# Substitutions in a helical minibinder against an Ascomycota isochorismatase-like protein

The site on this isochorismatase-like domain-containing protein from Ascomycota posed a problem of mixed chemistry. Phenylalanines and leucines lay among lysines, a glutamate and polar loops, so a binder had to cover nonpolar surface while accommodating charges and backbone groups close by. All structures and binding outcomes described here were computed, not measured.

Target sequence: MCDHICDLQEKFAKAIYEYPKVIQTTQKLLKASQILDWPVFATTQLRAKLGESSAELGLDSPGGVQTKVHADKSAFSMWTPEVQTAFKDLGSEKRECIIVGIESHICVTQTTLDLLREGHRVYIIADAVSSCNAQEIPIALRRLAGEGAVVTSSESFMYECMGDASIPEFKQMSSLVKEYSSKTKESLQALCKF

Starting minibinder, 81 residues: LEEELIRALDEIEERAERTIARAMKAVKRRGKRRGGGDPRAERALRRLRQRRSRVYLVMAYAYTLAREFARAVEEHQRRRQ

Structure prediction before any mutation:
């Protein structure tokens, strides 16, 4: 299982539909990644010109998630040589990849298509992706589901990763779900309009 | 070619930033004259911050496309040789 955080940069925040809710859901999934020990990949678009990833994510900070790579890119897709190299270091098997970030119809879309082409299973977390124009979101998600991606919610995905209540991490994961329950309700209402 | 396109985009970005910064400063001055906390000034600042973020996003895409274009031109020229 691999988490892919696409271009969640603070300078874009005010332009993105419901950006704070994307951040909240991403924070929840980052905590889940620490509990279940899944690798995290992140990108920035032109960091030197357009700034750092949003500090609330705590990426590569003390106590925060340590990314396998926090790559800067000038391409739309996250599937750059730097990310490919870090991904290959995990082994050669096909993986289950979750995608969060912006924009749903551009960088998220192109990353999803690249990962599907590589034979990976791709989950797009509907309450953790967004665009400038909210109308782009359902168009992109419907298209990507038709391309073979799994469009799901963060909570549904987290329970799918656990399988059942017998895993040692179950209490930590269910507590995390409970901690975020009101925020998740709000994020679903805002970002998952079908 | 790429360097020229990037420099041109840098100039456009800098001009857009200066224009927005001047507008924000003017809104802040008007808000102060009304004793601060003016809801109209706060709404205007929020809209200007949103516009600034949109400029950053548009510039991210413009820089990306400029690099793609320069690369395509270089590739075409190599094939003709």
């Amino acid at each position: 299982m691999c988490d892919h955080i696409c271009d969640l940069q603070e300078k874009f925040a005010k332009a993105i539909y419901e950006y704070p809710k994307v951040i909240q859901t991403t924070q929840k999934l980052l905590k889940a990644s620490q509990i279940l020990d899944w690798p995290v990949f992140a990108t920035t678009q032109l960091r030197a010109k357009l700034g750092e990833s949003s500090a609330e994510l705590g990426l590569d900070s003390p106590g925060g998630v340590q990314t396998k790579v926090h790559a800067d890119k000038s391409a739309f897709s996250m599937w750059t040589p730097e990310v490919q190299t870090a991904f290959k270091d995990l082994g050669s098997e096909k993986r289950e990849c979750i995608i969060v970030g912006i924009e749903s119809h551009i960088c998220v879309t192109q990353t999803t298509l690249d990962l599907l082409r590589e034979g990976h299973r791709v989950y797009i977390i509907a309450d953790a992706v967004s665009s400038c124009n909210a109308q782009e979101i359902p168009i992109a998600l419907r298209r990507l589901a038709g391309e073979g991606a799994v469009v799901t919610s963060s909570e549904s995905f987290m329970y799918e990763c656990m399988g059942d209540a017998s895993i040692p991490e179950f209490k930590q994961m269910s507590s995390l779900v409970k901690e975020y329950s009101s925020k998740t309700k709000e994020s679903l209402q805002a970002l998952c309009k079908f | 070619l790429e360097e020229e396109l990037i420099r041109a985009l840098d100039e456009i970005e800098e001009r857009a930033e200066r224009t927005i910064a001047r507008a924000m400063k003017a809104v802040k001055r008007r808000g102060k004259r009304r004793g601060g906390g003016d809801p109209r000034a706060e709404r205007a600042l929020r809209r200007l911050r949103q516009r600034r973020s949109r400029v950053y996003l548009v510039m991210a895409y413009a820089y990306t496309l400029a690099r793609e274009f320069a690369r395509a031109v270089e590739e075409h020229q190599r094939r003709r040789q």

In the starting model, the binder's second helix supplied most of the interface. Binder Y56, L57 and A60 gathered around target F12, while binder Y61, T64 and L65 met target F76. From the first helix, binder D10 formed a salt bridge with target K49. Each design was made from, and compared with, the best sequence up to that point, called the parent sequence.

## 1. Position 68

Substituting E to Q at position 68 improved predicted binding, and this design became the parent sequence. The glutamate, on the second helix, had made no steady contact, whereas the glutamine brushed target S74, A75 and F76. Binder T64 meanwhile lost its hydrogen bond to the backbone of target S74. A neutral amide may have suited this uncharged stretch of loop better than a carboxylate, which is costly to pull out of water.

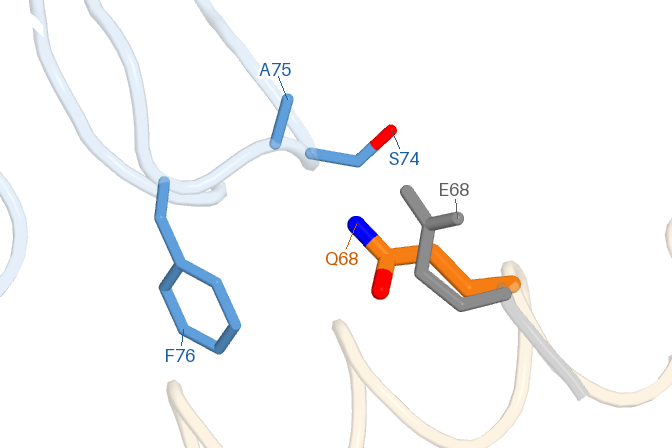
E to Q at position 68 is shown beside target S74, A75 and F76, with the old side chain gray, the new one orange and target residues blue. In every panel, a dashed line is a polar contact in that particular model; the text counts only contacts that most of the models share.

## 2. Position 50

The calculation disfavored Q to R at position 50, and the parent sequence was kept. Both side chains only grazed target K14 and A15 from the second helix. A positive charge near a lysine could have been unwelcome, but the contacts themselves did not explain the loss.

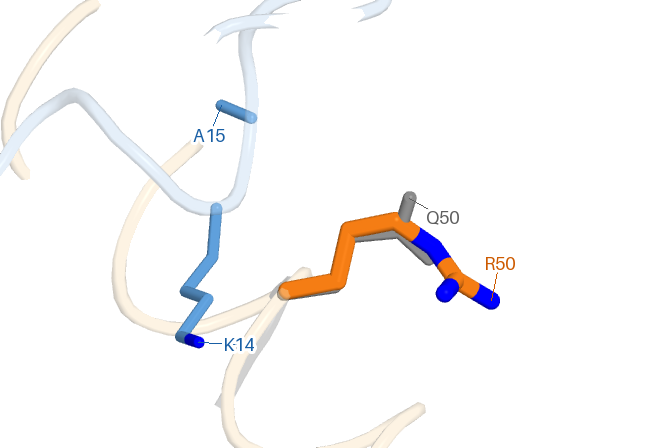
Q to R at position 50 is shown with target K14 and A15.

## 3. Positions 50 and 56

Combining Q to Y at position 50 with Y to E at position 56 caused a large predicted loss, and the design was dropped. It could not be placed reliably on the target. In the parent sequence, binder Q50 had been peripheral, while Y56 lay against target K11, F12 and L50. Replacing that ring with a carboxylate plausibly stripped cover from a nonpolar patch, although the two substitutions were not separated.

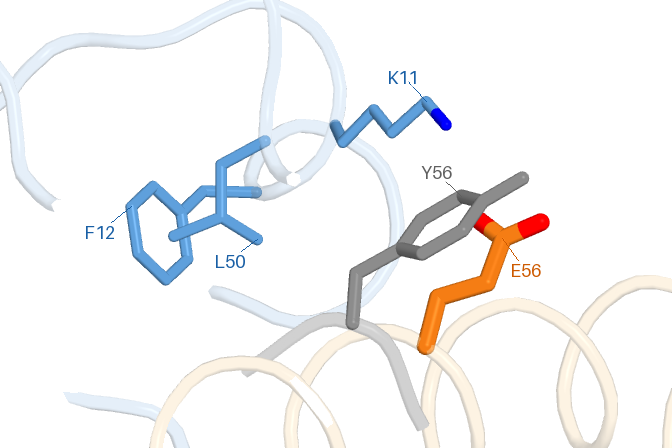
Y to E at position 56 is shown with target K11, F12 and L50.

## 4. Positions 60 and 61

A to L at position 60, together with Y to F at position 61, was predicted to be severely damaging and was discarded. No dependable binding arrangement emerged. Binder A60 had rested against target F12 and L50, where a branched leucine might have been crowded. Binder Y61 had contacted target F76 and I106 and hydrogen-bonded to target E103, a bond that phenylalanine has no hydroxyl to make. Either change, or both, could have been responsible.

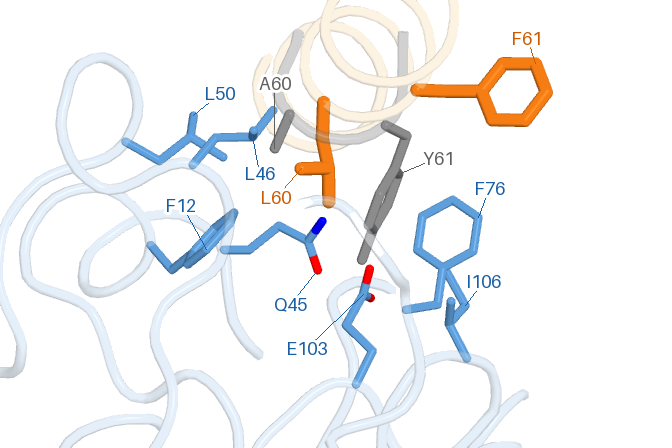
A to L at position 60 and Y to F at position 61 are shown amid target F12, L50, F76, E103 and I106.

## 5. Position 56

With Y to F at position 56, predicted binding was greatly reduced, so the parent sequence stood. The model no longer settled on a convincing complex. Only a hydroxyl had been removed, and the tyrosine's contacts with target K11, F12 and L50 had included no hydrogen bond. Those contacts therefore offered no clear reason for so large an effect.

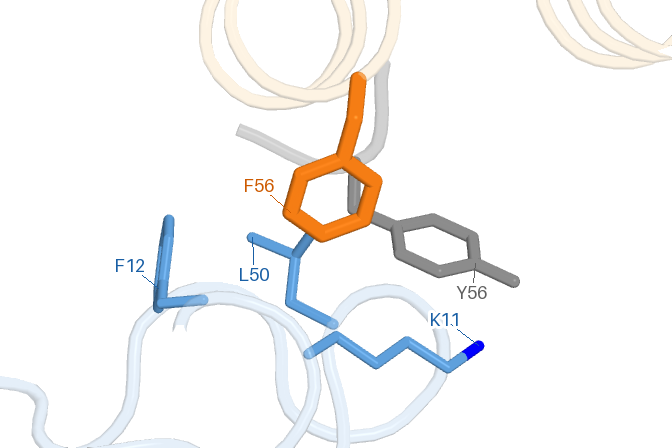
Y to F at position 56 is shown with target K11, F12 and L50.

## 6. Positions 49 and 67

R to E at position 49 and R to I at position 67 together gave a predicted gain, and both entered the parent sequence. Binder position 49 only skimmed target K14 before and after. At position 67, the arginine's glancing contacts with target L46, K49 and S74 gave way to an isoleucine seated against S74. Each substitution removed a positive charge near a target lysine, so reduced repulsion may have helped alongside the closer fit. Neither could be credited alone.

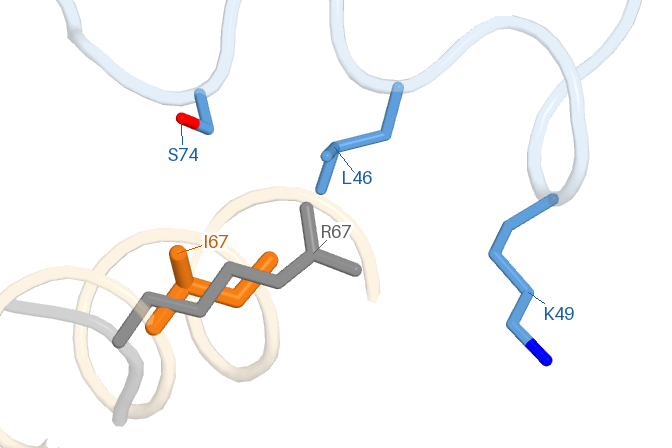
R to I at position 67 is shown with target L46, K49 and S74.

## 7. Positions 50 and 60

Pairing Q to R at position 50 with A to M at position 60 reduced predicted binding, and neither was retained. The arginine leaned on target K14, as the glutamine now did in the parent sequence. The methionine kept the alanine's contacts with target F12 and L50 and reached Q45 as well, but binder L57 lost contact with target E103. Extra bulk may have shifted the helix, though the accompanying arginine left the cause uncertain.

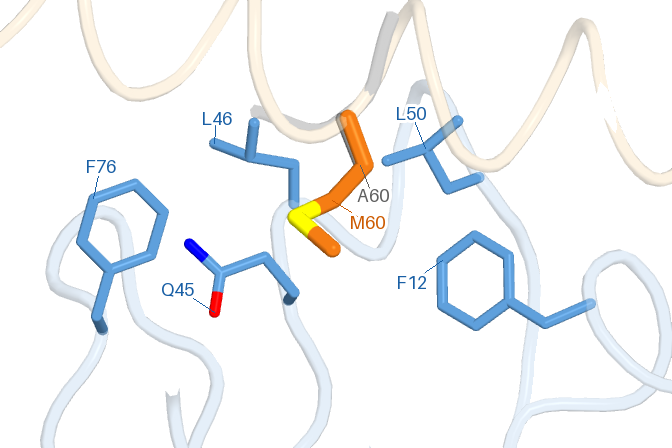
A to M at position 60 is shown with target F12, Q45, L46, L50 and F76.

## 8. Positions 6 and 64

I to V at position 6 with T to S at position 64 was predicted to be tolerated, without displacing the parent sequence. On the first helix, either residue at position 6 made only slight contact with target K49. Serine at 64 preserved the hydrogen bond to target Q45 and the contact with F76. It exchanged contact with target A75 for contact with S74, including a backbone hydrogen bond, while binder I67 gained contact with target L46. A small hydroxyl-bearing residue seemed sufficient here.

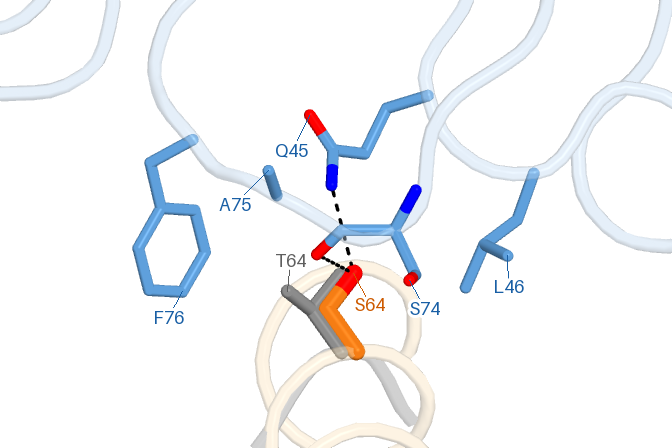
T to S at position 64 is shown with target Q45, L46, S74, A75 and F76.

## 9. Positions 56 and 68

Predicted binding was essentially unchanged by Y to W at position 56 plus Q to R at position 68, and the parent sequence remained. Tryptophan stayed against target K11 and L50 but lost F12, and binder L57 lost target C132. Binder Q68, which in the current parent sequence hydrogen-bonded to the backbone of target S74, became an arginine that merely brushed S74 and F76.

Tyrosine and tryptophan both carry a polar group on a large ring system, which might distinguish them from phenylalanine at position 56. The contacts did not establish this, and the two substitutions could have offset each other.

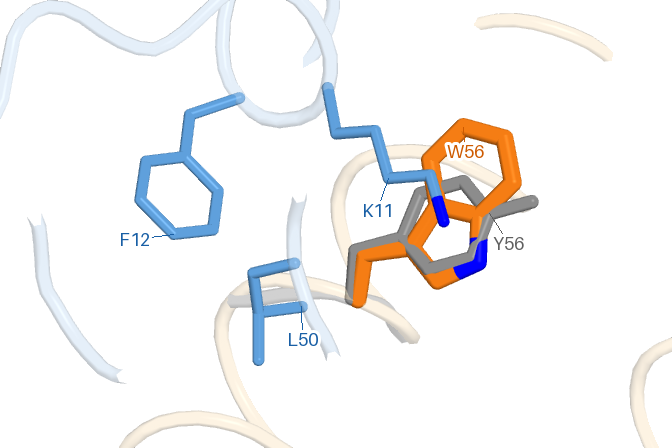
Y to W at position 56 is shown with target K11, F12 and L50.

## 10. Positions 6 and 68

The design carrying I to F at position 6 and Q to A at position 68 was disfavored by the calculation and set aside. Phenylalanine made fuller contact with target K49 than isoleucine had. Alanine lost the hydrogen bond to the backbone of target S74 and had no lasting contact. Its inability to reach the loop was a plausible cause, but a cost from the bulkier residue at position 6 could not be excluded.

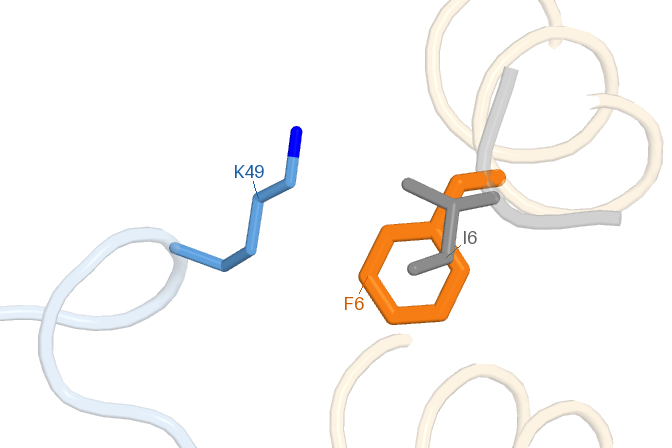
I to F at position 6 is shown with target K49.

## 11. Position 53

A large predicted loss followed S to P at position 53, which was not adopted. The binder had no well-defined placement. Its serine had sat against target K14 and A15 and hydrogen-bonded to the backbone of K11, F12, K14 and A15. Proline lacks a backbone amide hydrogen and tends to kink helices, so it probably distorted the second helix at a point of close approach.

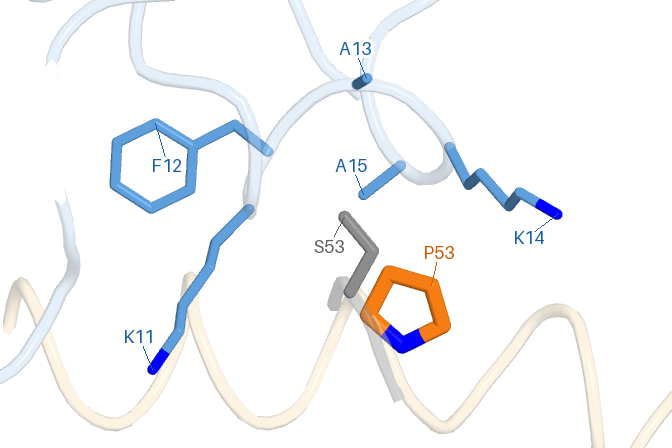
S to P at position 53 is shown with target K11 through A15.

## 12. Position 50

On the current parent sequence, Q to R at position 50 left predicted binding about the same and was not carried forward. The glutamine's contact with target K14 loosened to light contact with K14 and A15. The same substitution had been disfavored in design 2, before binder positions 49 and 67 changed. The neighboring binder E49 may now have balanced the added charge, although no contact demonstrated this.

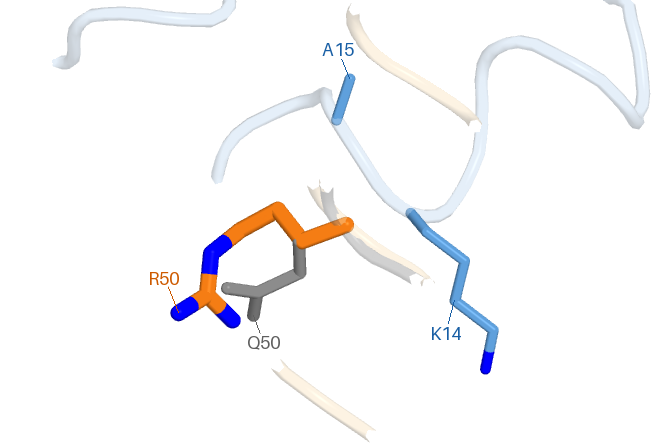
Q to R at position 50 is shown with target K14 and A15.

## 13. Positions 63 and 64

Y to R at position 63 and T to R at position 64 were jointly predicted to be highly damaging, and both were rejected. The calculation found no trustworthy complex. Binder Y63 had covered target L46 and K49, while T64 had hydrogen-bonded to target Q45 and nestled against A75 and F76. Two long cations probably fitted poorly on this partly nonpolar surface beside a lysine, but their separate effects were unknown.

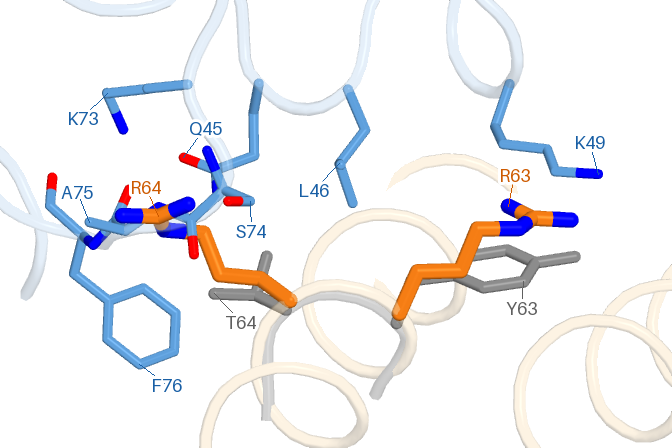
Y to R at position 63 and T to R at position 64 are laid onto the parent sequence's pose, near target Q45, L46, K49, S74, A75 and F76.

## 14. Position 6

By itself, I to V at position 6 made no appreciable difference to predicted binding, and isoleucine was kept. Both residues just reached target K49, so the missing carbon apparently mattered little. This also suggested that the serine in design 8 had been close to neutral.

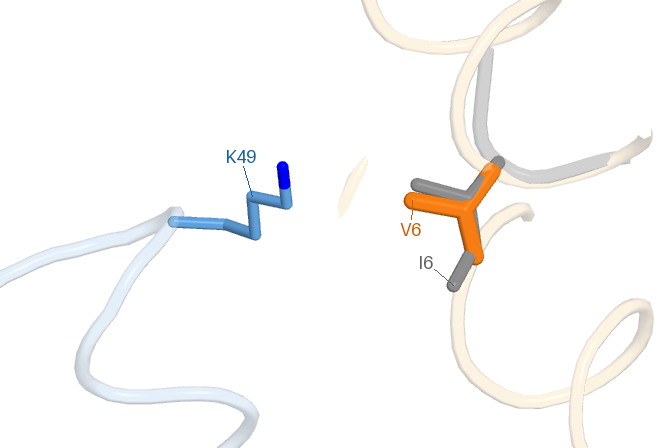
I to V at position 6 is shown with target K49.

## 15. Positions 67 and 76

Predicted binding was reduced by I to R at position 67 with H to R at position 76, leaving the parent sequence in place. The restored arginine at 67 traded firm contact with target S74 for marginal contacts with L46, K49 and S74. Binder position 76, farther along the second helix, made no steady contact in either form. The result pointed toward a preference for isoleucine at 67, consistent with design 6, though added charge at 76 might also have contributed.

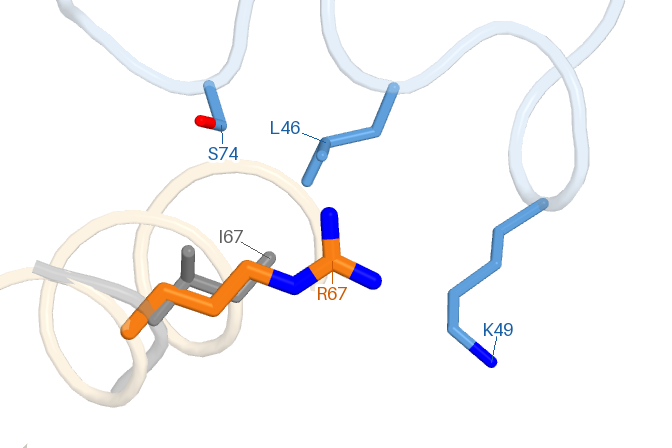
I to R at position 67 is shown with target L46, K49 and S74.

## 16. Position 53

The calculation strongly disfavored S to Y at position 53, and serine stayed. No reliable bound arrangement was obtained. The serine had been tucked against target K14 and A15, close enough to hydrogen-bond with the surrounding backbone, so there was probably too little room for an aromatic ring.

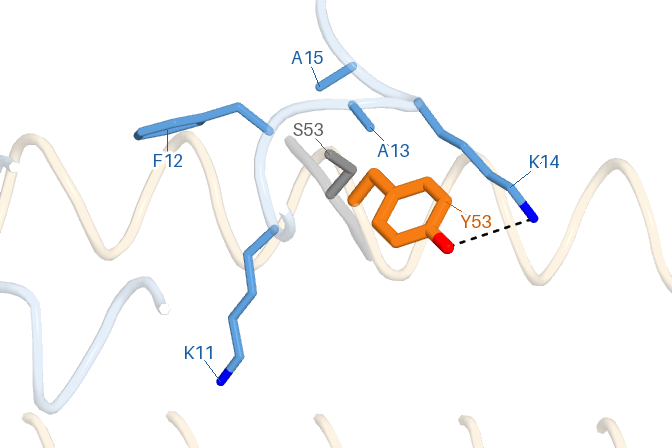
S to Y at position 53 is shown with target K11 through A15.

## 17. Position 57

L to V at position 57 was predicted to be tolerated but brought no gain, so it was not retained. Valine preserved the leucine's contacts with target F12 and C132 and gave up the one with E103. The nonpolar contacts appeared to be the useful ones, and a shorter side chain could still supply them.

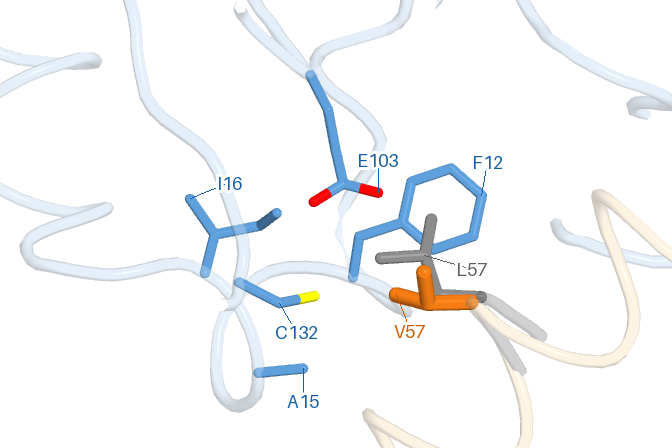
L to V at position 57 is shown with target F12, A15, I16, E103 and C132.

## 18. Position 53

After S to A at position 53, predicted binding was effectively unchanged, and the parent sequence was kept. Alanine still sat against target K14 and A15, but the serine's hydrogen bonds to the target backbone disappeared. Taken with the proline and tyrosine designs, this suggested that small size and an intact helix mattered more here than the hydroxyl.

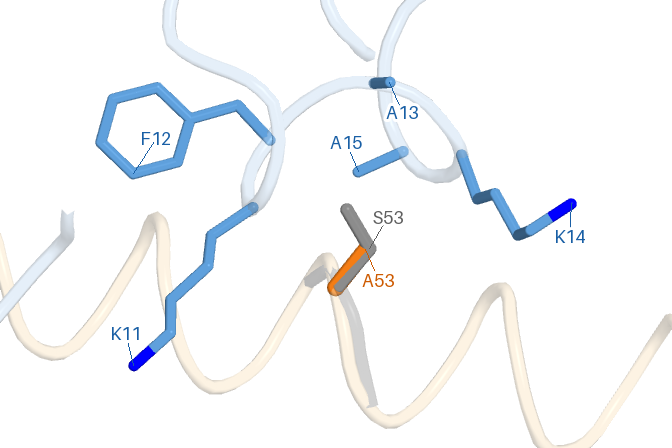
S to A at position 53 is shown with target K11 through A15.

## Final design

The best sequence overall was design 6, which carried R to E at position 49, R to I at position 67 and E to Q at position 68. Its predicted binding was far better than that of the starting minibinder, and its interface was modelled with confidence.

Final sequence: LEEELIRALDEIEERAERTIARAMKAVKRRGKRRGGGDPRAERALRRLEQRRSRVYLVMAYAYTLAIQFARAVEEHQRRRQ

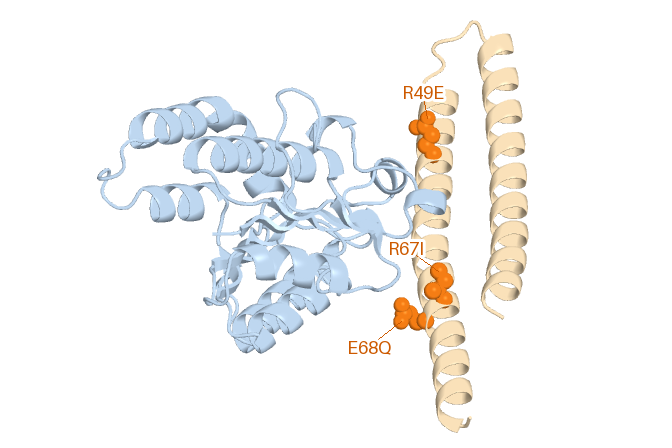
The whole final complex is shown with the target pale blue, the binder pale orange and the side chains that differ from the start as orange spheres.

## What the predictions favored

The predictions favored a helix spanning target F12 and F76, with small side chains at its closest approaches. Binder position 53 accepted serine or alanine, position 60 did best as alanine, and position 64 accepted threonine or serine, both of which hydrogen-bonded to target Q45. Around these lay tyrosine or possibly tryptophan at 56, leucine or valine at 57, and tyrosines at 61 and 63, the former bonded to target E103. Beside target S74, isoleucine at 67 and glutamine at 68 were favored, and glutamate at 49 accompanied the isoleucine. Binder D10, R54, L65 and R71 also contacted the target but were never varied.

The clearest things to avoid were proline or tyrosine at 53 and phenylalanine at 56. Paired substitutions also argued, less directly, against glutamate at 56, bulk at 60, loss of the hydroxyl at 61, arginine at 63, 64 or 67, and alanine at 68. Additional contacts did not by themselves bring a predicted gain.